Side-chain changes in a minibinder against a Clostridium DUF2577 protein

The target is a DUF2577 domain-containing protein from Clostridium.

Target sequence: MMTDAIKVIVSNYLNYANLSDVVFGTVINANPVKIKLDSNSKLQIEEPFLVITNRFKKEPLKVSEKVALIKAHGGQKFVILDKL

Starting binder sequence: SDEQFLKVLELNENMFKLNKELISVVQSSEELDEEKIDEIQDKIEKYLDQISDIKEKYFSDKQIKFLDLGWMLRINPDEKLFKQLLEAGKELQ

Predicted starting complex, target first:
């Protein structure tokens, strides 16, 4: 029943077939948006170092929501890829 | 059912490809191509809507937790998340 799904997920993990440059964050303030990195809770990102795309301007993030981020070209900014 | 689990994994793969494209766009130049980013994120949103529908219609909270962990691992391979996935999978067996 679940065996095929488990096999696929485990296979992707063990074969390193997953993305590796994404970090997770948690929204700690909604307006202005501020995100705490889950890997280091003392690292907090907000504008101008956080890029808010139109998707997240239309449907604003809420406190406690988890997001995926990527560091943009140049290394100074993070872009929110997705809400989890 | 197994069919609906595999459908969610298929939709996740479509989103994975779009996220790879999005990362490439974000990292290819210092100036962000906002139109391209919007286009890609709109497509991702449509897949998320389909997944949400399937989760609401067919799956328990424990099954949803398992699927969510699987997606998180797909975009960020982390040993702690992997162990959580295995534990969530055991709870479904």

Nothing here is measured: all structures and outcomes are computed predictions.

1. The first round makes F66W/W71F in binder helix 3, where F66 rests against target M2, I6 and I9, and W71 grazes target D82 and L84. Predicted binding moves downward relative to the start, which remains the current lead. The variant cannot be placed reliably, so contacts do not explain the loss.

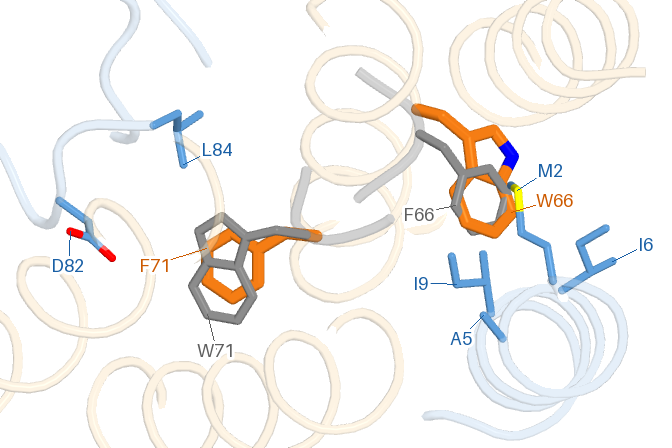
F66W/W71F near target M2, I6, I9, D82 and L84, with old side chains gray, new ones orange and target residues blue. In every panel, a dashed line is a polar contact in that particular model; some don't hold up in repeat predictions, and the text doesn't count them.

2. I75G/L81F changes two binder residues that meet target F24; I75 also reaches target L19. Placed in the current lead, the pair shifts predicted binding unfavorably. No reliable pose emerges, but glycine plausibly removes hydrophobic contact and loosens helix 3.

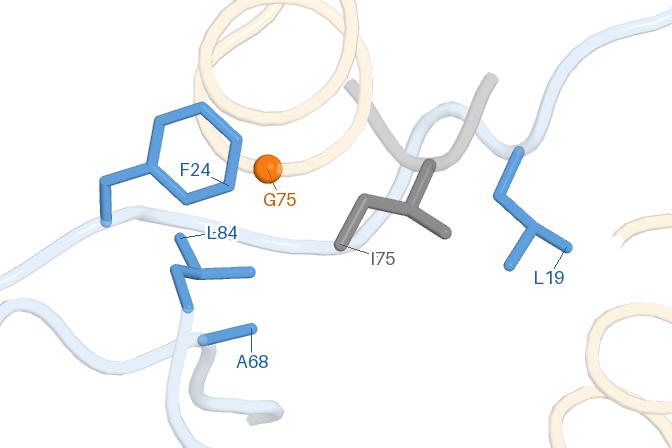
I75G, laid onto the earlier pose, with target L19, F24, A68 and L84.

3. In D38T/R74I/D78W/Q93W, the original D38 hydrogen-bonds to target N54, and R74 to target A17, N18 and L19. Binder D78 and Q93 skim target Y13 and M2, respectively. The variant is expected to hold the target much less firmly. Its placement is uncertain, though lost hydrogen bonds may contribute.

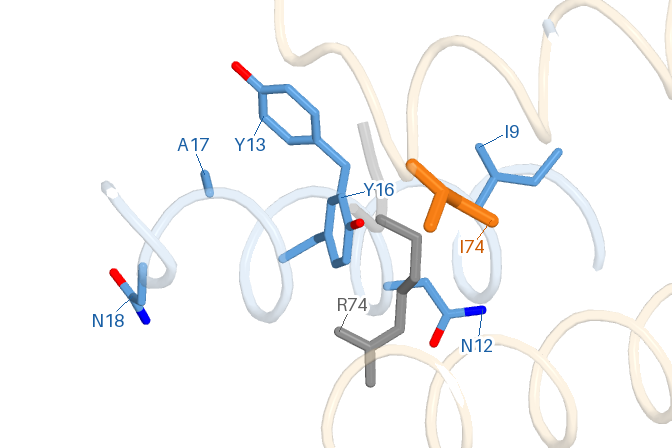
R74I with target N12, Y13, A17 and N18.

4. M15K/I37V alters M15 in helix 1, which has no steady contact, and I37 in helix 2, which leans on target T53. The pair seems to help predicted binding greatly and enters the current lead. K15 forms a salt bridge with target D82, while V37 only brushes target T53. Charge pairing is a likely reason, although neither change is tested alone.

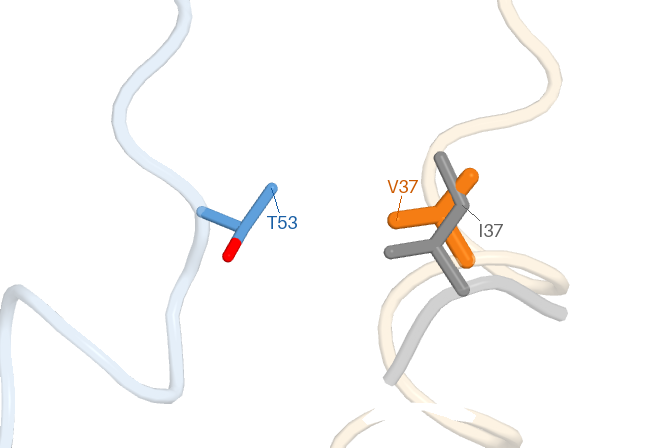
I37V beside target T53.

5. N19D/L85F replaces a helix 1 amide hydrogen-bonded to target D82 and a helix 4 leucine touching target I9. Compared with the current lead, it is predicted to reduce affinity. F85 keeps the leucine's contact, and D19 lies against target L81, close to the like charge of target D82. Trading a hydrogen bond for repulsion may carry a cost in this setting.

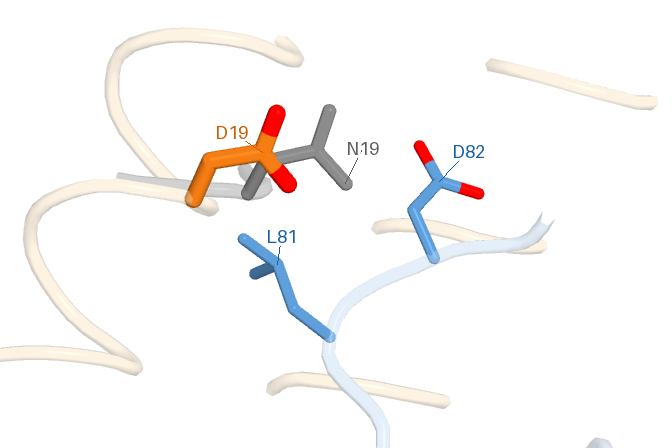
N19D with target L81 and D82.

6. Next comes N19D/V37I/L48S/N76V. Binder N19 bonds to target D82, V37 brushes target T53, L48 in helix 2 meets target K83, and loop residue N76 touches target F24 and bonds to the target V22 backbone. The computed effect on binding is positive, and this becomes the current lead, with I37 restored. In a shifted pose, S48 hydrogen-bonds to target D82 and V76 meets target Y13. The serine may offset having D19 near that same target acid, but the credit cannot be divided.

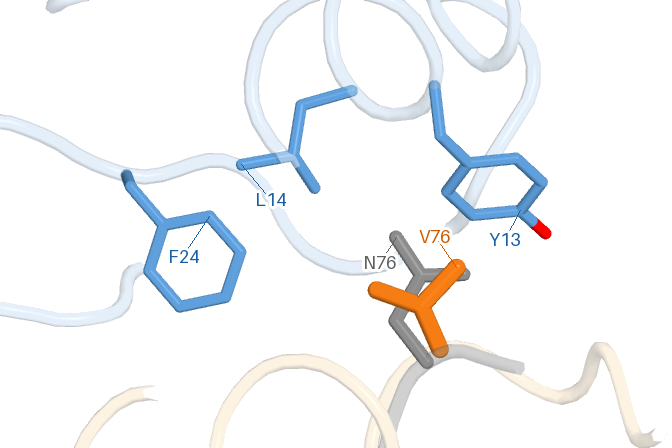
N76V with target Y13, L14 and F24, the old binder laid onto the new pose.

7. D38H/I44Y acts on helix 2, where D38 hydrogen-bonds to the side chain and backbone of target N54, and I44 lightly contacts target R55, L81 and D82. Modelled binding moves sharply downward. Without a dependable pose, we can only suppose that histidine disrupts those bonds or tyrosine crowds the interface.

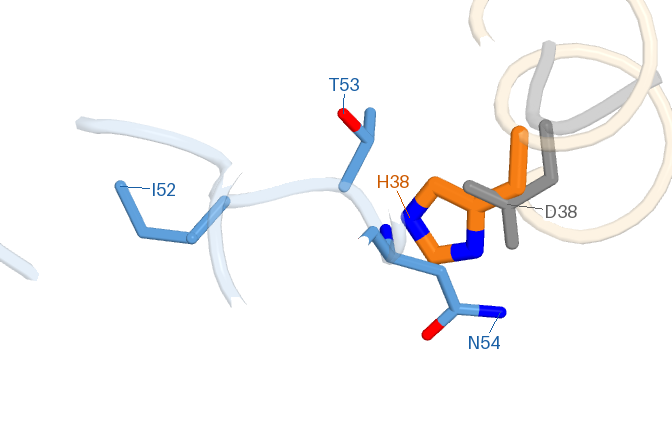
D38H, laid onto the earlier pose, with target I52, T53 and N54.

8. Consider Q41Y/V76N/D78S/L85F. Q41 in helix 2 hydrogen-bonds to target R55 and the backbone of target I80 and L81; V76 touches target Y13, while binder D78 and L85 lack steady partners. The set shifts predicted binding very unfavorably. The binder repositions, with Y41 against target R55 and F56, N76 bonded to the target V22 backbone, S78 grazing target Y13 and F85 on target I9. Losing the glutamine's hydrogen bonds is a plausible cause.

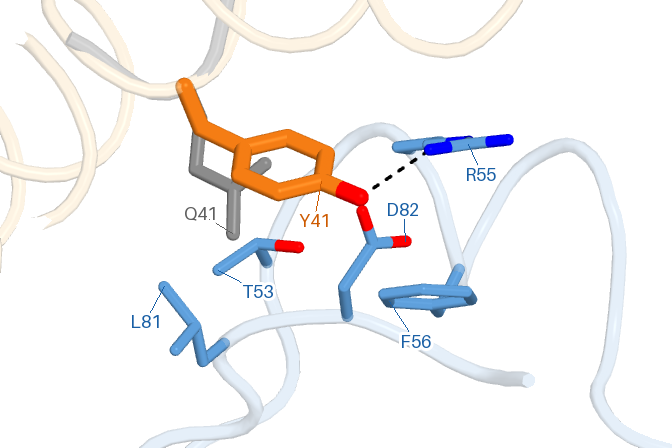
Q41Y with target T53, R55, F56 and L81, the old binder laid onto the new pose.

9. D42L/L81K changes D42 in helix 2, which grazes target K58, and binder L81 in helix 4, now against target Y13. The variant is expected to hold the target about as firmly, and the current lead stays. The pose shifts and neither new residue keeps a steady contact, suggesting that both positions are peripheral.

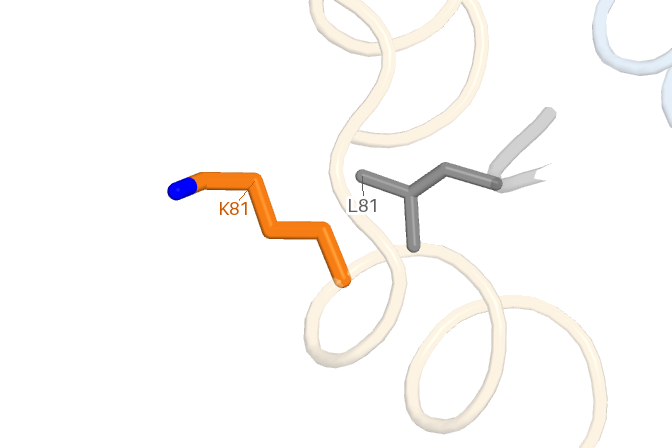
L81K, the old binder laid onto the new pose, with no target residue near enough to draw.

10. D78S/L85F changes a loop residue and a helix 4 residue, neither in steady contact with the target. The pair seems to help predicted binding and joins the current lead. The pose shifts, but neither new side chain finds a lasting partner, so the contacts leave the gain unexplained. Since round 8 includes this pair, its loss points to Q41Y, V76N or both.

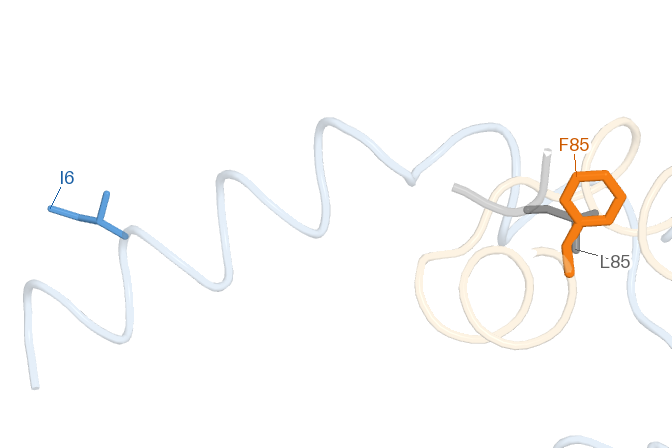
L85F with target I6.

11. In S29D/Q41R/E45W/L81S, Q41 starts with the hydrogen bonds described in round 8, and E45 in helix 2 lies against target R55, near target E59. Binder S29 and L81 skim target H73 and F24, respectively. The set is predicted to reduce affinity greatly. R41 bonds to target T53 and the target I80 backbone, W45 meets target L61, I80 and K83, and the other two make little or no contact. Both helix 2 positions let go of target R55, which may explain the drop.

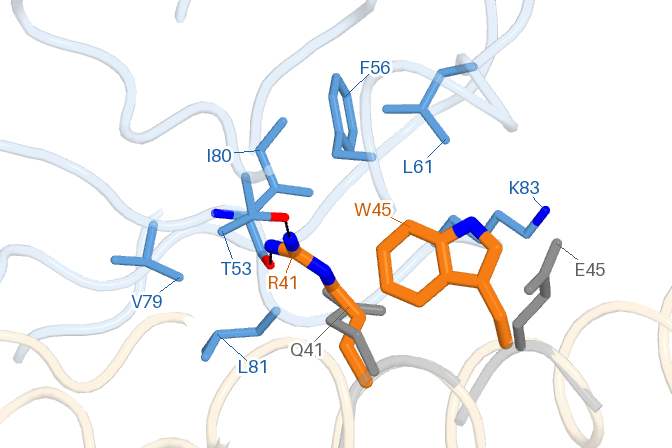
Q41R/E45W with target T53, L61, I80 and K83, the old binder laid onto the new pose.

12. E45I/L81F replaces the glutamate beside target R55 and the leucine skimming target F24. The computed effect on binding is strongly negative. I45 still touches target R55, while F81 has no steady partner. The arginine may favor an acidic neighbor despite nearby target E59, although the phenylalanine could also be responsible.

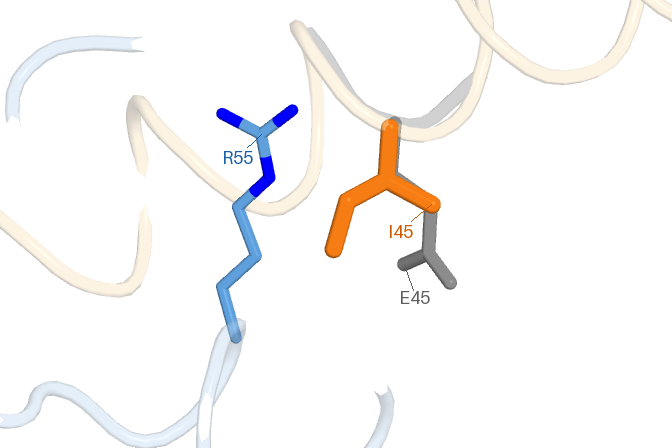
E45I with target R55, the old binder laid onto the new pose.

13. I44R/L81F alters light contacts: I44 with target R55, L81 and D82, and binder L81 with target F24. Modelled binding moves steeply downward. R44 gains a salt bridge to target D82 and a bond to the target L81 backbone, but sits near positive target R55; F81 meets target F24. Repulsion or crowding may outweigh the new bonds, with L81F again clouding the comparison.

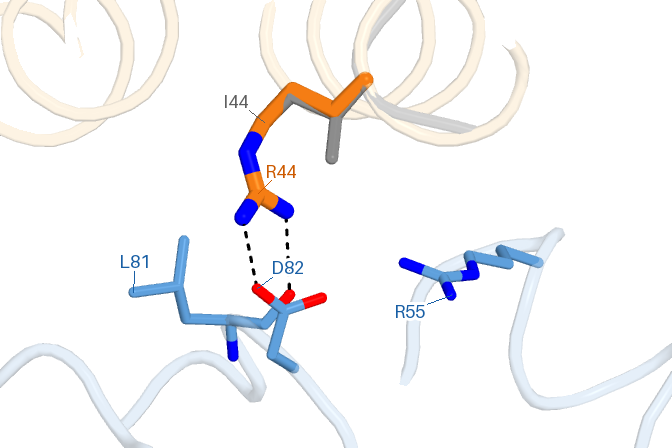
I44R with target R55, L81 and D82, the old binder laid onto the new pose.

14. I37H/E45A changes I37, which brushes target T53 and V79, and E45, which rests on target R55. In the current lead, the pair shifts predicted binding very unfavorably. H37 settles against target T53, and A45 still reaches target R55. This fits a need for negative charge at binder position 45, though histidine may add its own cost.

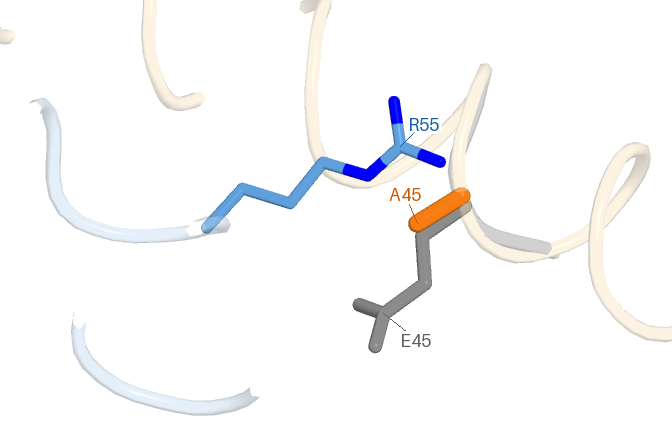
E45A with target R55, the old binder laid onto the new pose.

15. Take K15L/D19I/E30R/M72L. K15 pairs with target D82, D19 touches target L81, loop residue E30 meets target H73, and M72 in helix 3 covers target F24 and L84. The variant is expected to hold the target less firmly. I19, R30 and L72 keep those partners, but L15 merely grazes target D82. The lost salt bridge may outweigh any relief from removing the charge of D19.

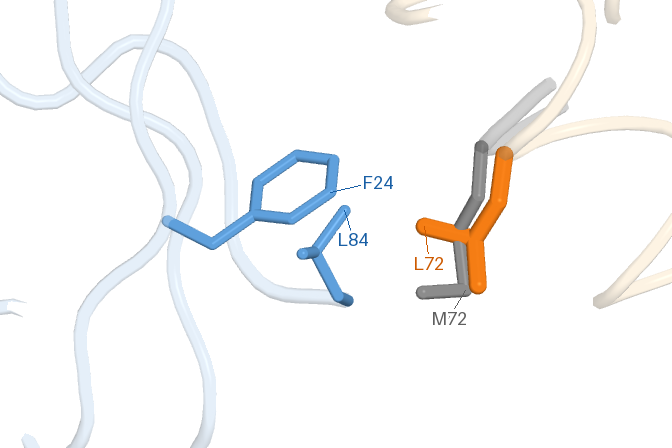
M72L with target F24 and L84, the old binder laid onto the new pose.

16. In D19Y/Q27K/Q41T/E45F, D19 starts against target L81, and Q27 in helix 1 bonds to the target K71 backbone. Q41 and E45 both engage target R55, with Q41 also bonding to the target backbone. The set is predicted to reduce affinity greatly. Y19 hydrogen-bonds to target D82, K27 pairs with target D21, T41 touches target T53 and L81, and F45 spreads over target R55, F56, L81 and D82. These contacts apparently cannot replace the lost polar interactions.

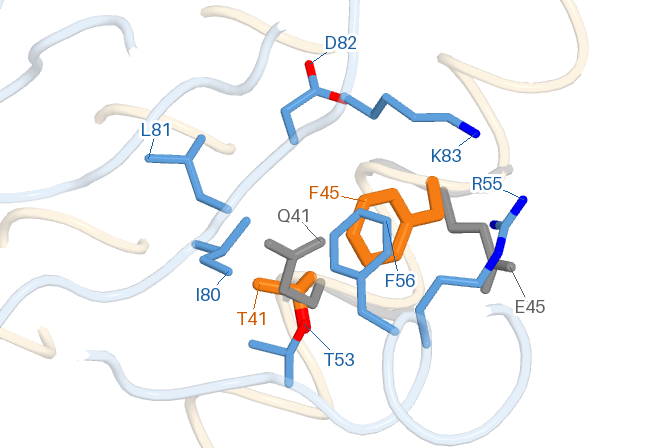
E45F/Q41T with target T53, R55, F56, L81 and D82, the old binder laid onto the new pose.

The best design overall comes from round 10. It carries M15K/N19D/L48S/N76V/D78S/L85F and ranks far above the start in predicted binding, with a confidently modelled interface.

Final binder sequence: SDEQFLKVLELNENKFKLDKELISVVQSSEELDEEKIDEIQDKIEKYSDQISDIKEKYFSDKQIKFLDLGWMLRIVPSEKLFKQFLEAGKELQ

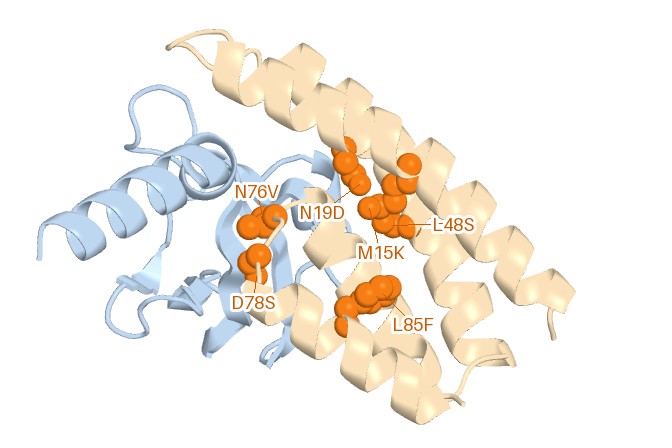
The final complex, with the target pale blue, the binder pale orange and side chains that differ from the start as orange spheres.

The predictions favor a hydrophobic face over the target's strands. Binder L22, I23 and V26 gather around target I70, while binder W71, M72, I75 and V76 together cover target V22, F24, A68, L81 and L84.

Around that face, they favor matched polar groups: K15 and S48 for target D82, D38 for target N54, Q41 for target R55 and the backbone of target I80 and L81, and E45 beside target R55. Binder S78 and F85 are favored together, for no evident contact reason.

Because the changes come in groups, each single-position preference is an inference. On that footing, the predictions argue against replacing binder D38, Q41 or E45, removing the charge at 15, or placing bulkier residues at 44, glycine at 75 or phenylalanine at 81. Added contacts alone are a poor guide to better predicted binding.